The target is the ribonuclease P protein component from Actinomycetes.

Target sequence: MLLPRVNRLRSSDEIREVVNKGKRISSKLATLHYLPAETNRFAIVVSKAVGGAVVRNQVKRRLRAVLSGQTTHSPSISGVVRVRPGANRMSYQQVDSQIVEILEQIR

Starting antibody Fv, numbered sequentially along each chain: VH: QVQLQQSGAELVKPGASVKLSCKASGYTFTRYHMNWVRQRPEQGLEWIGWIDPLDGFTQYNEKFKGKATLTTDTSSSTAYMQLSRLTSEDSAVYFCARPVKFQALAYWGQGTLVTVSA VL: DIVMTQSPATLSVTPGDRVSLSCRASQSIYKWLHWYQQKSHESPRLLIKYATTLLSGIPSRFSGSGSGSDFTLSINSVEPEDVGVYYCQNSYYKYDTFGAGTKLELK

Here is the predicted structure of the unmutated complex.
């Protein structure tokens, strides 16, 4: 299951605002920038350091699947997940546990 | 038990620098930011900034940029704050504090008194 | 910058009084507001997080209310040990700010 459209942060201006003004939490997988919001919305940023375009898209798709399980997280946030190098070598379960761990710090 | 043990009081001369420490135990040091807070005599609390021990990223209150420098040593689970070019205005108690949910500061060190005197 | 305004600056009370301490933010911070108590010569103690959530071990006479920009800490029956200074703190953006504090003292 992929992250629903209503739970996607799509505007570059919104993404920039979250990164510039939001709080920051990190794990081995990723850095989360976030601001409080009325609805959970996420964006995923995968740098070229992670791999080629195919690899980056696979990582992004996996993260959208993981984040689809977090759309009812409380409190609601606008979140930008910036993926660290090495994320392409993690299993689904490892990615899921890292995202849950990050979000637990704001639950 | 989460514990934050801070270094002892400092008596220093104007123009000097001092490095304060905050040793953490009872939790995974790299999982939470370490915050620093100043309290000058008979004054309120002032947020200085935080450091993420995982990657060394820092966020400072603009007032303290150039005055405070935050670092960590993950092998010893210790956070540090260096205060530079001290003046009498820097005389204060300095706390380290670790957040919980919502970045509320639930765990505090005992504070370190810094006295800047000629 | 978000300015936190606490009032009154000093509150003189008799044990048993019901008291309310005010904290107002210069803009909406939703519920990202925390309350601390500091007794003489002690470190601050977190009482309430996220505007309304009482921390474990804090007496039930303390409660928090509000959202947006107007917040209240209530003590329904003040005890002599409640003497101290009470601070509110916002954690909405990447910069945290404390209010100036309300000093609670006995008459």
């Amino acid at each position: 299951m992929l992250l629903p459209r209503v739970n996607r942060l799509r505007s570059s201006d919104e993404i920039r605002e979250v990164v510039n003004k939001g709080k920051r939490i990190s794990s081995k997988l990723a850095t989360l920038h976030y601001l409080p919001a009325e609805t959970n919305r996420f964006a995923i940023v995968v740098s070229k350091a992670v791999g080629g375009a195919v690899v980056r898209n696979q990582v992004k798709r996996r993260l959208r699947a993981v984040l689809s399980g977090q759309t009812t997280h409380s409190p609601s946030i606008s979140g930008v997940v910036r993926v660290r190098p090495g994320a392409n070598r993690m299993s689904y379960q490892q990615v899921d546990s890292q995202i849950v761990e990050i979000l637990e710090q704001i639950r | 038990q989460v514990q934050l043990q801070q270094s002892g009081a400092e008596l220093v001369k104007p123009g000097a620098s001092v490095k304060l420490s905050c040793k953490a135990s009872g939790y995974t040091f790299t999982r939470y930011h370490m915050n620093w807070v100043r309290q000058r005599p008979e004054q309120g609390l002032e947020w200085i900034g935080w450091i993420d021990p995982l990657d060394g990223f820092t966020q400072y209150n603009e007032k303290f940029k150039g005055k405070a420098t935050l670092t960590t040593d993950t092998s010893s689970s210790t956070a540090y704050m260096q205060l530079s070019r001290l003046t009498s205005e820097d005389s204060a108690v300095y706390f380290c504090a670790r957040p919980v949910k919502f970045q509320a500061l639930a765990y505090w060190g005992q504070g370190t008194l810094v006295t800047v005197s000629a | 910058d978000i300015v936190m305004t606490q009032s009154p600056a000093t509150l003189s009370v008799t044990p048993g009084d019901r008291v309310s301490l005010s904290c107002r933010a210069s803009q909406s911070i939703y519920k990202w507001l925390h309350w601390y108590q500091q007794k003489s010569h002690e470190s601050p103690r977190l009482l309430i997080k996220y505007a309304t959530t009482l921390l474990s071990g804090i007496p039930s006479r303390f409660s928090g209310s509000g959202s947006g920009s107007d917040f209240t800490l209530s003590i329904n029956s003040v005890e002599p040990e409640d003497v101290g200074v009470y601070y509110c703190q916002n954690s909405y953006y990447k910069y945290d700010t404390f209010g100036a504090g309300t000093k609670l003292e006995l008459k």

All structures and binding effects described here are computed, not measured.

We begin with VH D52E. In CDR-H2, D52 forms a salt bridge with target R24 and a hydrogen bond with S26. Our model estimates that the mutation boosts binding, so it enters the baseline. E52 keeps both interactions, packs against R24 and adds a hydrogen bond to the S26 backbone. Its extra methylene probably lets the same charge reach this target strand more comfortably.

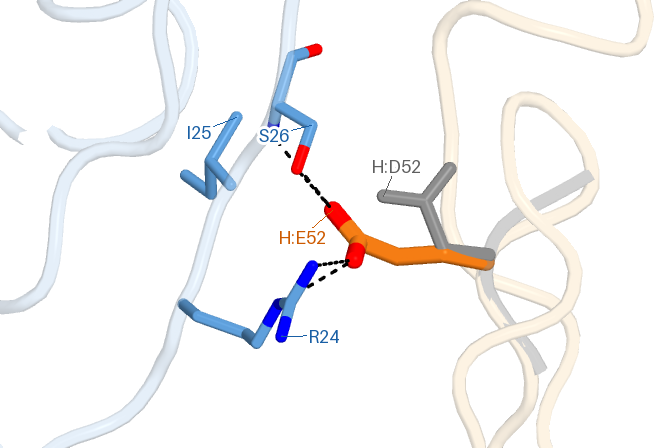
VH D52E beside R24, I25 and S26, with the old side chain gray, the new one orange and target residues blue. In every panel, a dashed line is a polar contact in that particular model; the text goes by what most predictions agree on, which may be fewer bonds.

The next mutant pairs VH R31Q with VH F57L. R31, in CDR-H1, forms a salt bridge with target E101 and a backbone hydrogen bond with Q105; F57, in CDR-H2, rests on R24. The predicted verdict is much worse binding. L57 still contacts R24, but Q31 only grazes Q105. Losing the charge pair is a plausible cause, though the mutations are not tested separately.

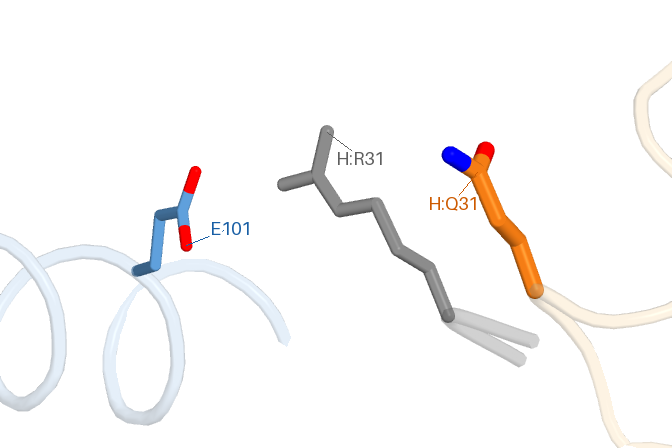
VH R31Q with target E101.

Now VH F57Y, at that same R24 contact, accompanies VL W32Y. W32, in CDR-L1, spans target Y34, P36, P75 and I106. This mutant is predicted to be detrimental. Y57 stays on R24, whereas Y32 reaches only P36. The smaller ring's reduced coverage may matter in this setting, but we cannot assign blame from the pair.

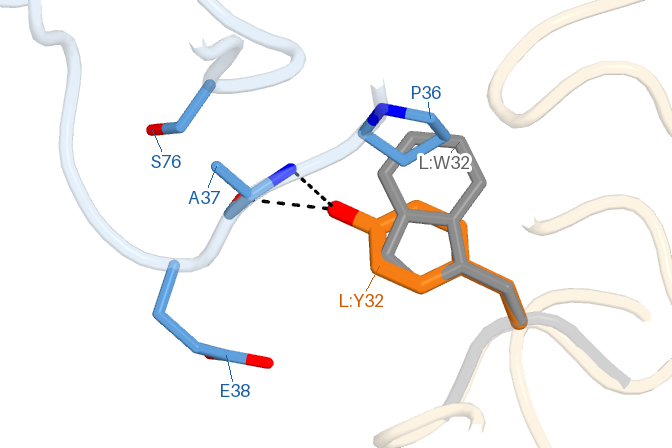
VL W32Y near target P36, A37, E38 and S76, with the old binder overlaid on the new pose.

VH F57W and VL Y50D alter the rings lying against target R24 and P75, respectively. The model estimates that binding drops sharply. It finds no reliable bound arrangement, so there are no new contacts to interpret. Tryptophan could be too bulky, or aspartate a poor partner for nonpolar proline.

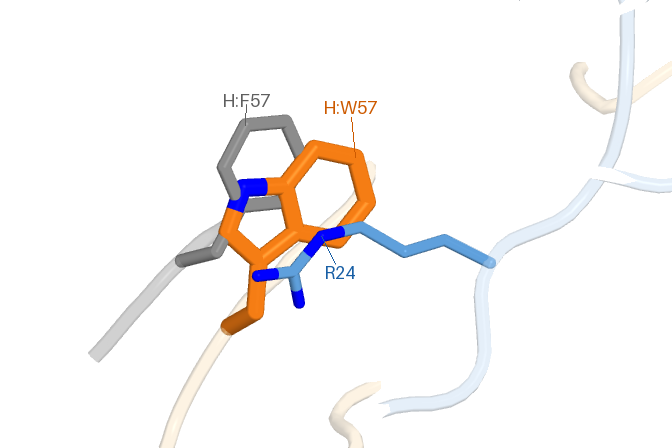
VH F57W with target R24.

VH F102L changes a CDR-H3 residue that contacts target P75, I106 and R107 and shares a backbone hydrogen bond with I106. Predicted binding holds steady, and the baseline stays. L102 moves onto I25, Y34 and Q105, bonding with the Q105 backbone. The new contacts apparently offset the old.

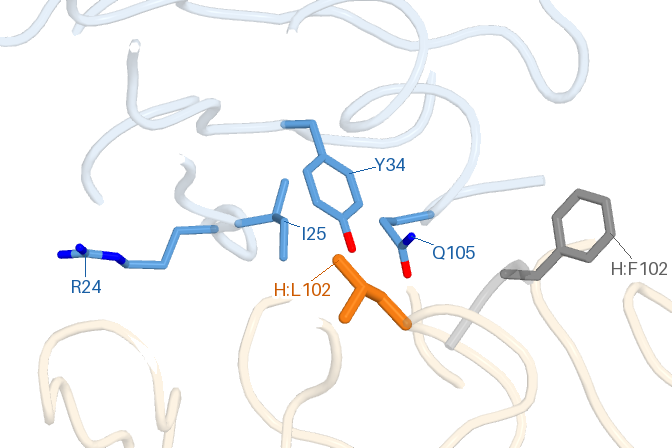
VH F102L near target R24, I25, Y34 and Q105, with the old binder overlaid on the new pose.

Next, VH Q103F is combined with VL W32Y. Q103, in CDR-H3, touches only target K23, while W32 covers Y34, P36, P75 and I106. The computed verdict is beneficial, and both mutations join the baseline. Y32 again touches just P36, but F103 spreads over K23, I25 and Y34. Because W32Y also appeared in a losing mutant, the likelier source of the gain is phenylalanine covering this largely nonpolar patch.

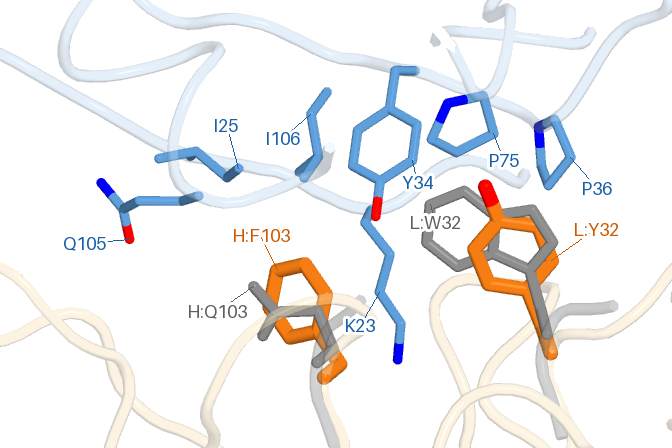
VH Q103F and VL W32Y among target K23, I25, Y34, P36, P75, Q105 and I106.

VH D55R and VH F103V follow. D55, in CDR-H2, forms salt bridges with target R24 and R84, and F103 covers the patch just described. Our model estimates greatly diminished binding and cannot place the antibody with confidence. An arginine facing two arginines should be repelled, and valine offers less reach than phenylalanine; either could be responsible.

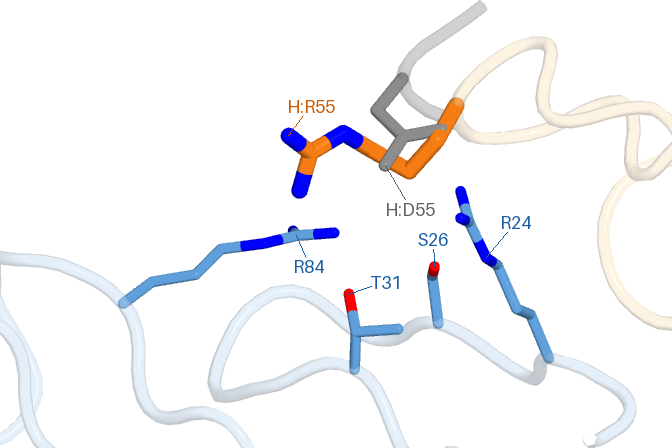
VH D55R near target R24, S26, T31 and R84.

We revisit VH F102L on the current baseline, where F102 lies against target P75, I106 and R107. Predicted binding is again about level, so the mutation is not kept. This time leucine retains all three contacts and adds a backbone hydrogen bond with Q105, while neighboring VH K101 trades a hydrogen bond to R107 for a salt bridge with E104. The position seems not to require an aromatic ring.

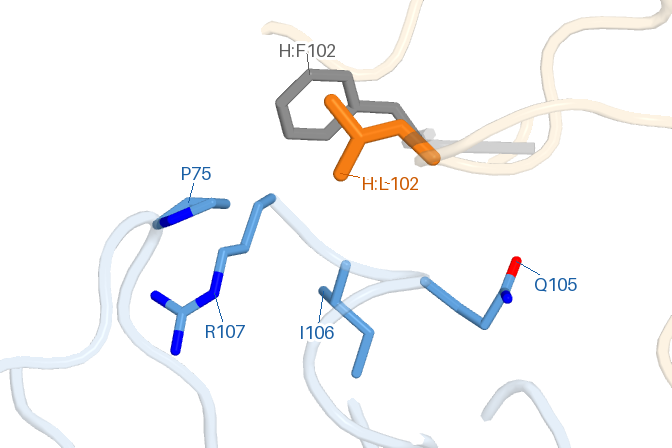
VH F102L with target P75, Q105, I106 and R107.

VH F57Y, now alone, adds a hydroxyl to the ring resting on target R24. The computed effect is inconsequential. Y57 makes the same contact, and its hydroxyl finds no target partner. This suggests that W32Y drove the earlier loss with F57Y, although the baseline has since changed.

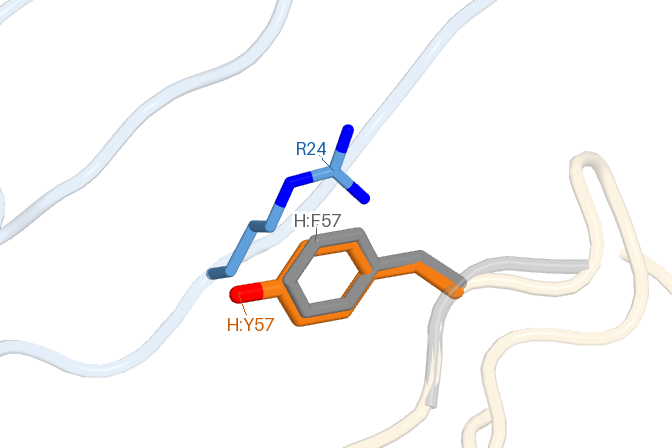
VH F57Y with target R24.

VL Y32S replaces the tyrosine that sits on target P36. The model estimates weaker binding. Serine hardly reaches the proline, suggesting that this position needs enough bulk to cover it.

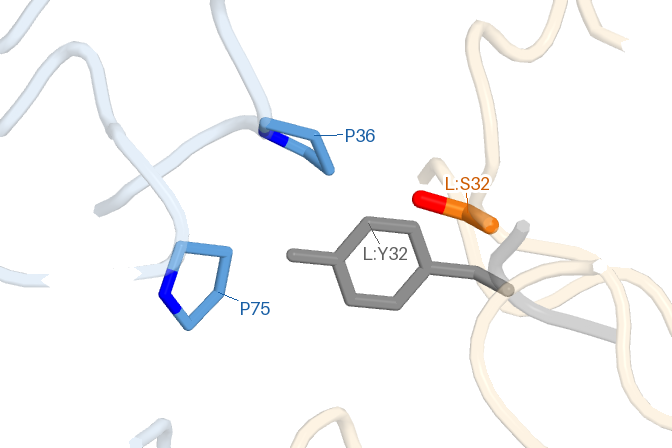
VL Y32S with target P36 and P75.

VL Y50E changes the CDR-L2 residue contacting target P75. Predicted binding worsens severely. E50 holds no stable contact with the target. Aromatic rings pack well against proline, whereas a carboxylate finds no charge partner there, an explanation that also fits the earlier mutant containing Y50D.

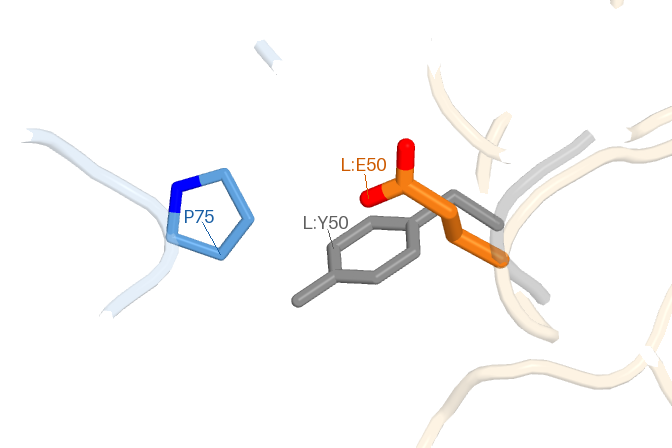
VL Y50E with target P75.

VH F57Y returns at target R24 alongside VL D96E, which lengthens the CDR-L3 acid paired with target K23. The computed verdict is little change, and neither is adopted. Y57 remains on R24 and E96 preserves the salt bridge, so flexible K23 appears to accommodate either acid.

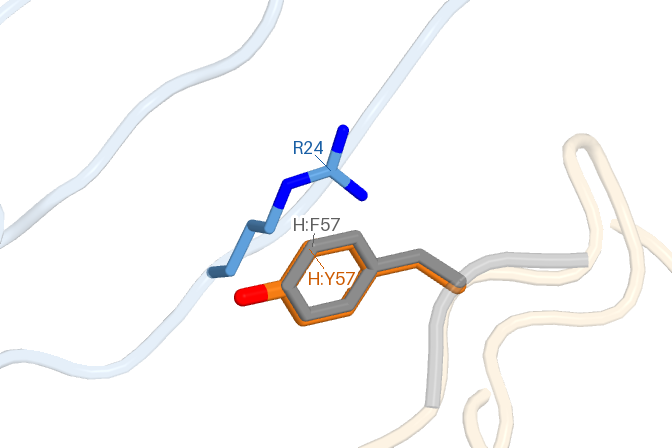
VH F57Y with target R24.

VH E52D and VL Y32F come next. E52 grips target R24 and S26, and Y32 contacts P36. Our model estimates a large loss of binding. F32 keeps P36 and gains Y34, but D52 gives up the packing on R24 and the bond to the S26 backbone. That mirrors the first mutant and points toward the shorter acid, though the missing tyrosine hydroxyl may contribute.

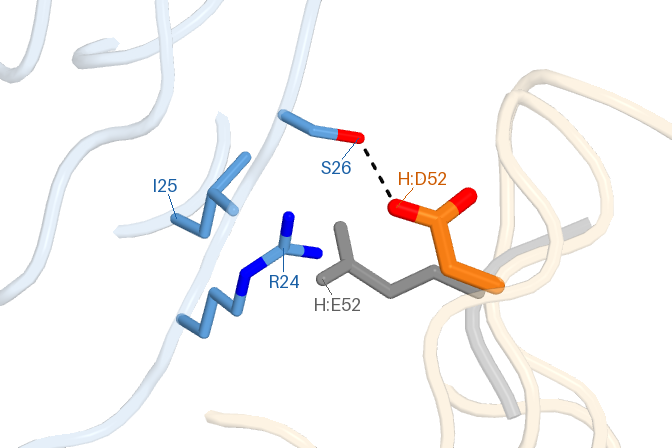
VH E52D with target R24, I25 and S26.

VH F102L is now paired with VL Y93D. F102 contacts target P75, I106 and R107; Y93, in CDR-L3, lies against K21 and L35 and makes a backbone hydrogen bond with K23. Predicted binding improves, and both mutations enter the baseline. L102 behaves as in its previous test, while D93 keeps only the hydrogen bond. Since F102L alone was neutral, Y93D probably supplies the gain, alone or in concert with it. Its contacts do not explain why, although a negative charge may suit the nearby K21 and K23.

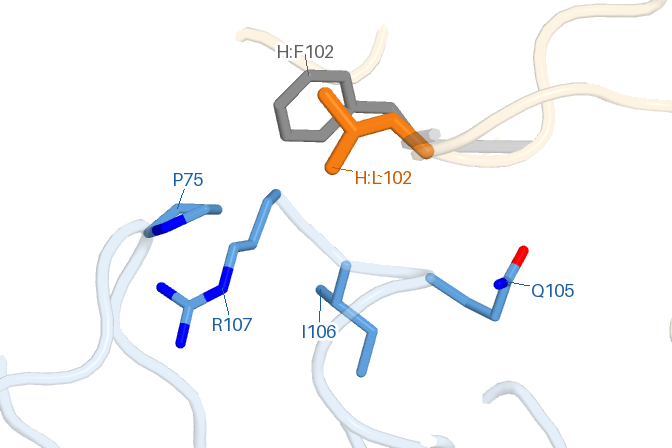
VH F102L with target P75, Q105, I106 and R107.

VH L102P and VL D93E revisit those sites. L102 contacts target P75, I106 and R107 and bonds with the Q105 backbone, while D93 bonds with K23. The pair is predicted to be strongly detrimental. E93 keeps its hydrogen bond, but P102 only brushes the target. Proline lacks a backbone NH and restricts loop shape, making it the likelier culprit.

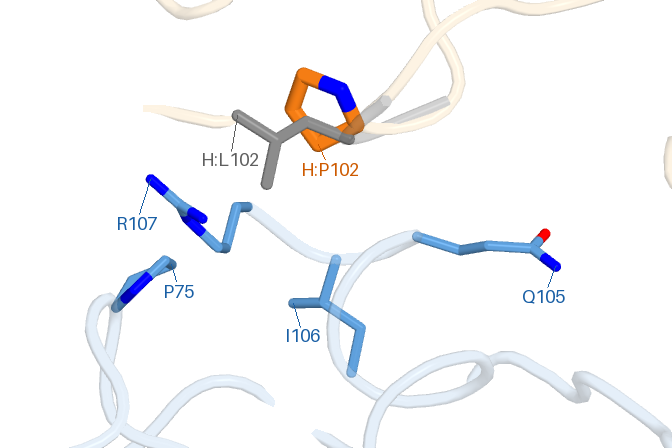
VH L102P with target P75, Q105, I106 and R107.

VH Y32Q changes a CDR-H1 residue that only skims target Q105. The model estimates essentially unchanged binding, and the baseline stands. Q32 is just as peripheral, which probably explains the tolerance.

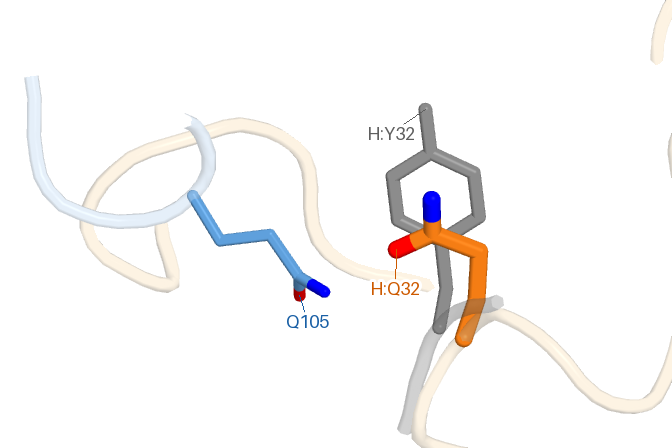
VH Y32Q with target Q105.

The best design carries VH D52E, F102L and Q103F with VL W32Y and Y93D. It has a confidently modelled interface and is predicted to bind far better than the starting antibody.

Final sequence: VH: QVQLQQSGAELVKPGASVKLSCKASGYTFTRYHMNWVRQRPEQGLEWIGWIEPLDGFTQYNEKFKGKATLTTDTSSSTAYMQLSRLTSEDSAVYFCARPVKLFALAYWGQGTLVTVSA VL: DIVMTQSPATLSVTPGDRVSLSCRASQSIYKYLHWYQQKSHESPRLLIKYATTLLSGIPSRFSGSGSGSDFTLSINSVEPEDVGVYYCQNSYDKYDTFGAGTKLELK

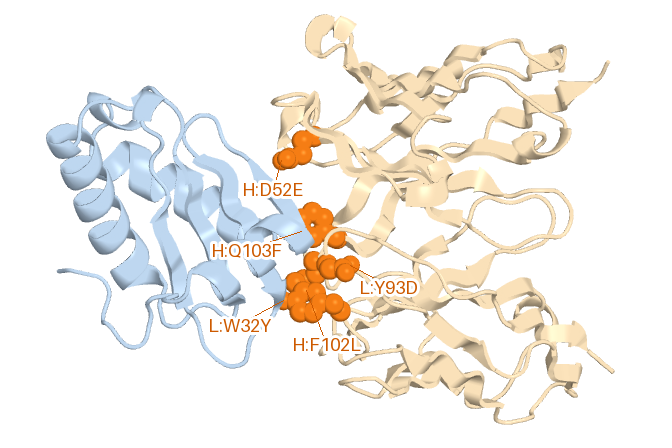
The final complex, with the target pale blue, the binder pale orange and side chains that differ from the start shown as orange spheres.

The predictions favor acids facing this target's basic residues: glutamate at VH 52 for R24 and S26, aspartate at VH 55 for R24 and R84, either acid at VL 96 for K23, and aspartate nearby at VL 93. Across the interface, VH R31 and K101 supply positive charges for target E101 and E104.

They also favor aromatic cover, with tyrosine at VL 50 and VL 32 over target P75 and P36, phenylalanine at VH 103 over I25 and Y34, and phenylalanine or tyrosine at VH 57 against R24. VH 102 accepts leucine or phenylalanine.

The clearest things to avoid are an acid at VL 50 and a very small residue at VL 32. On the less direct evidence of paired mutations, the predictions also discourage proline at VH 102, shortening VH 52, reversing the charge at VH 55 and neutralizing VH 31.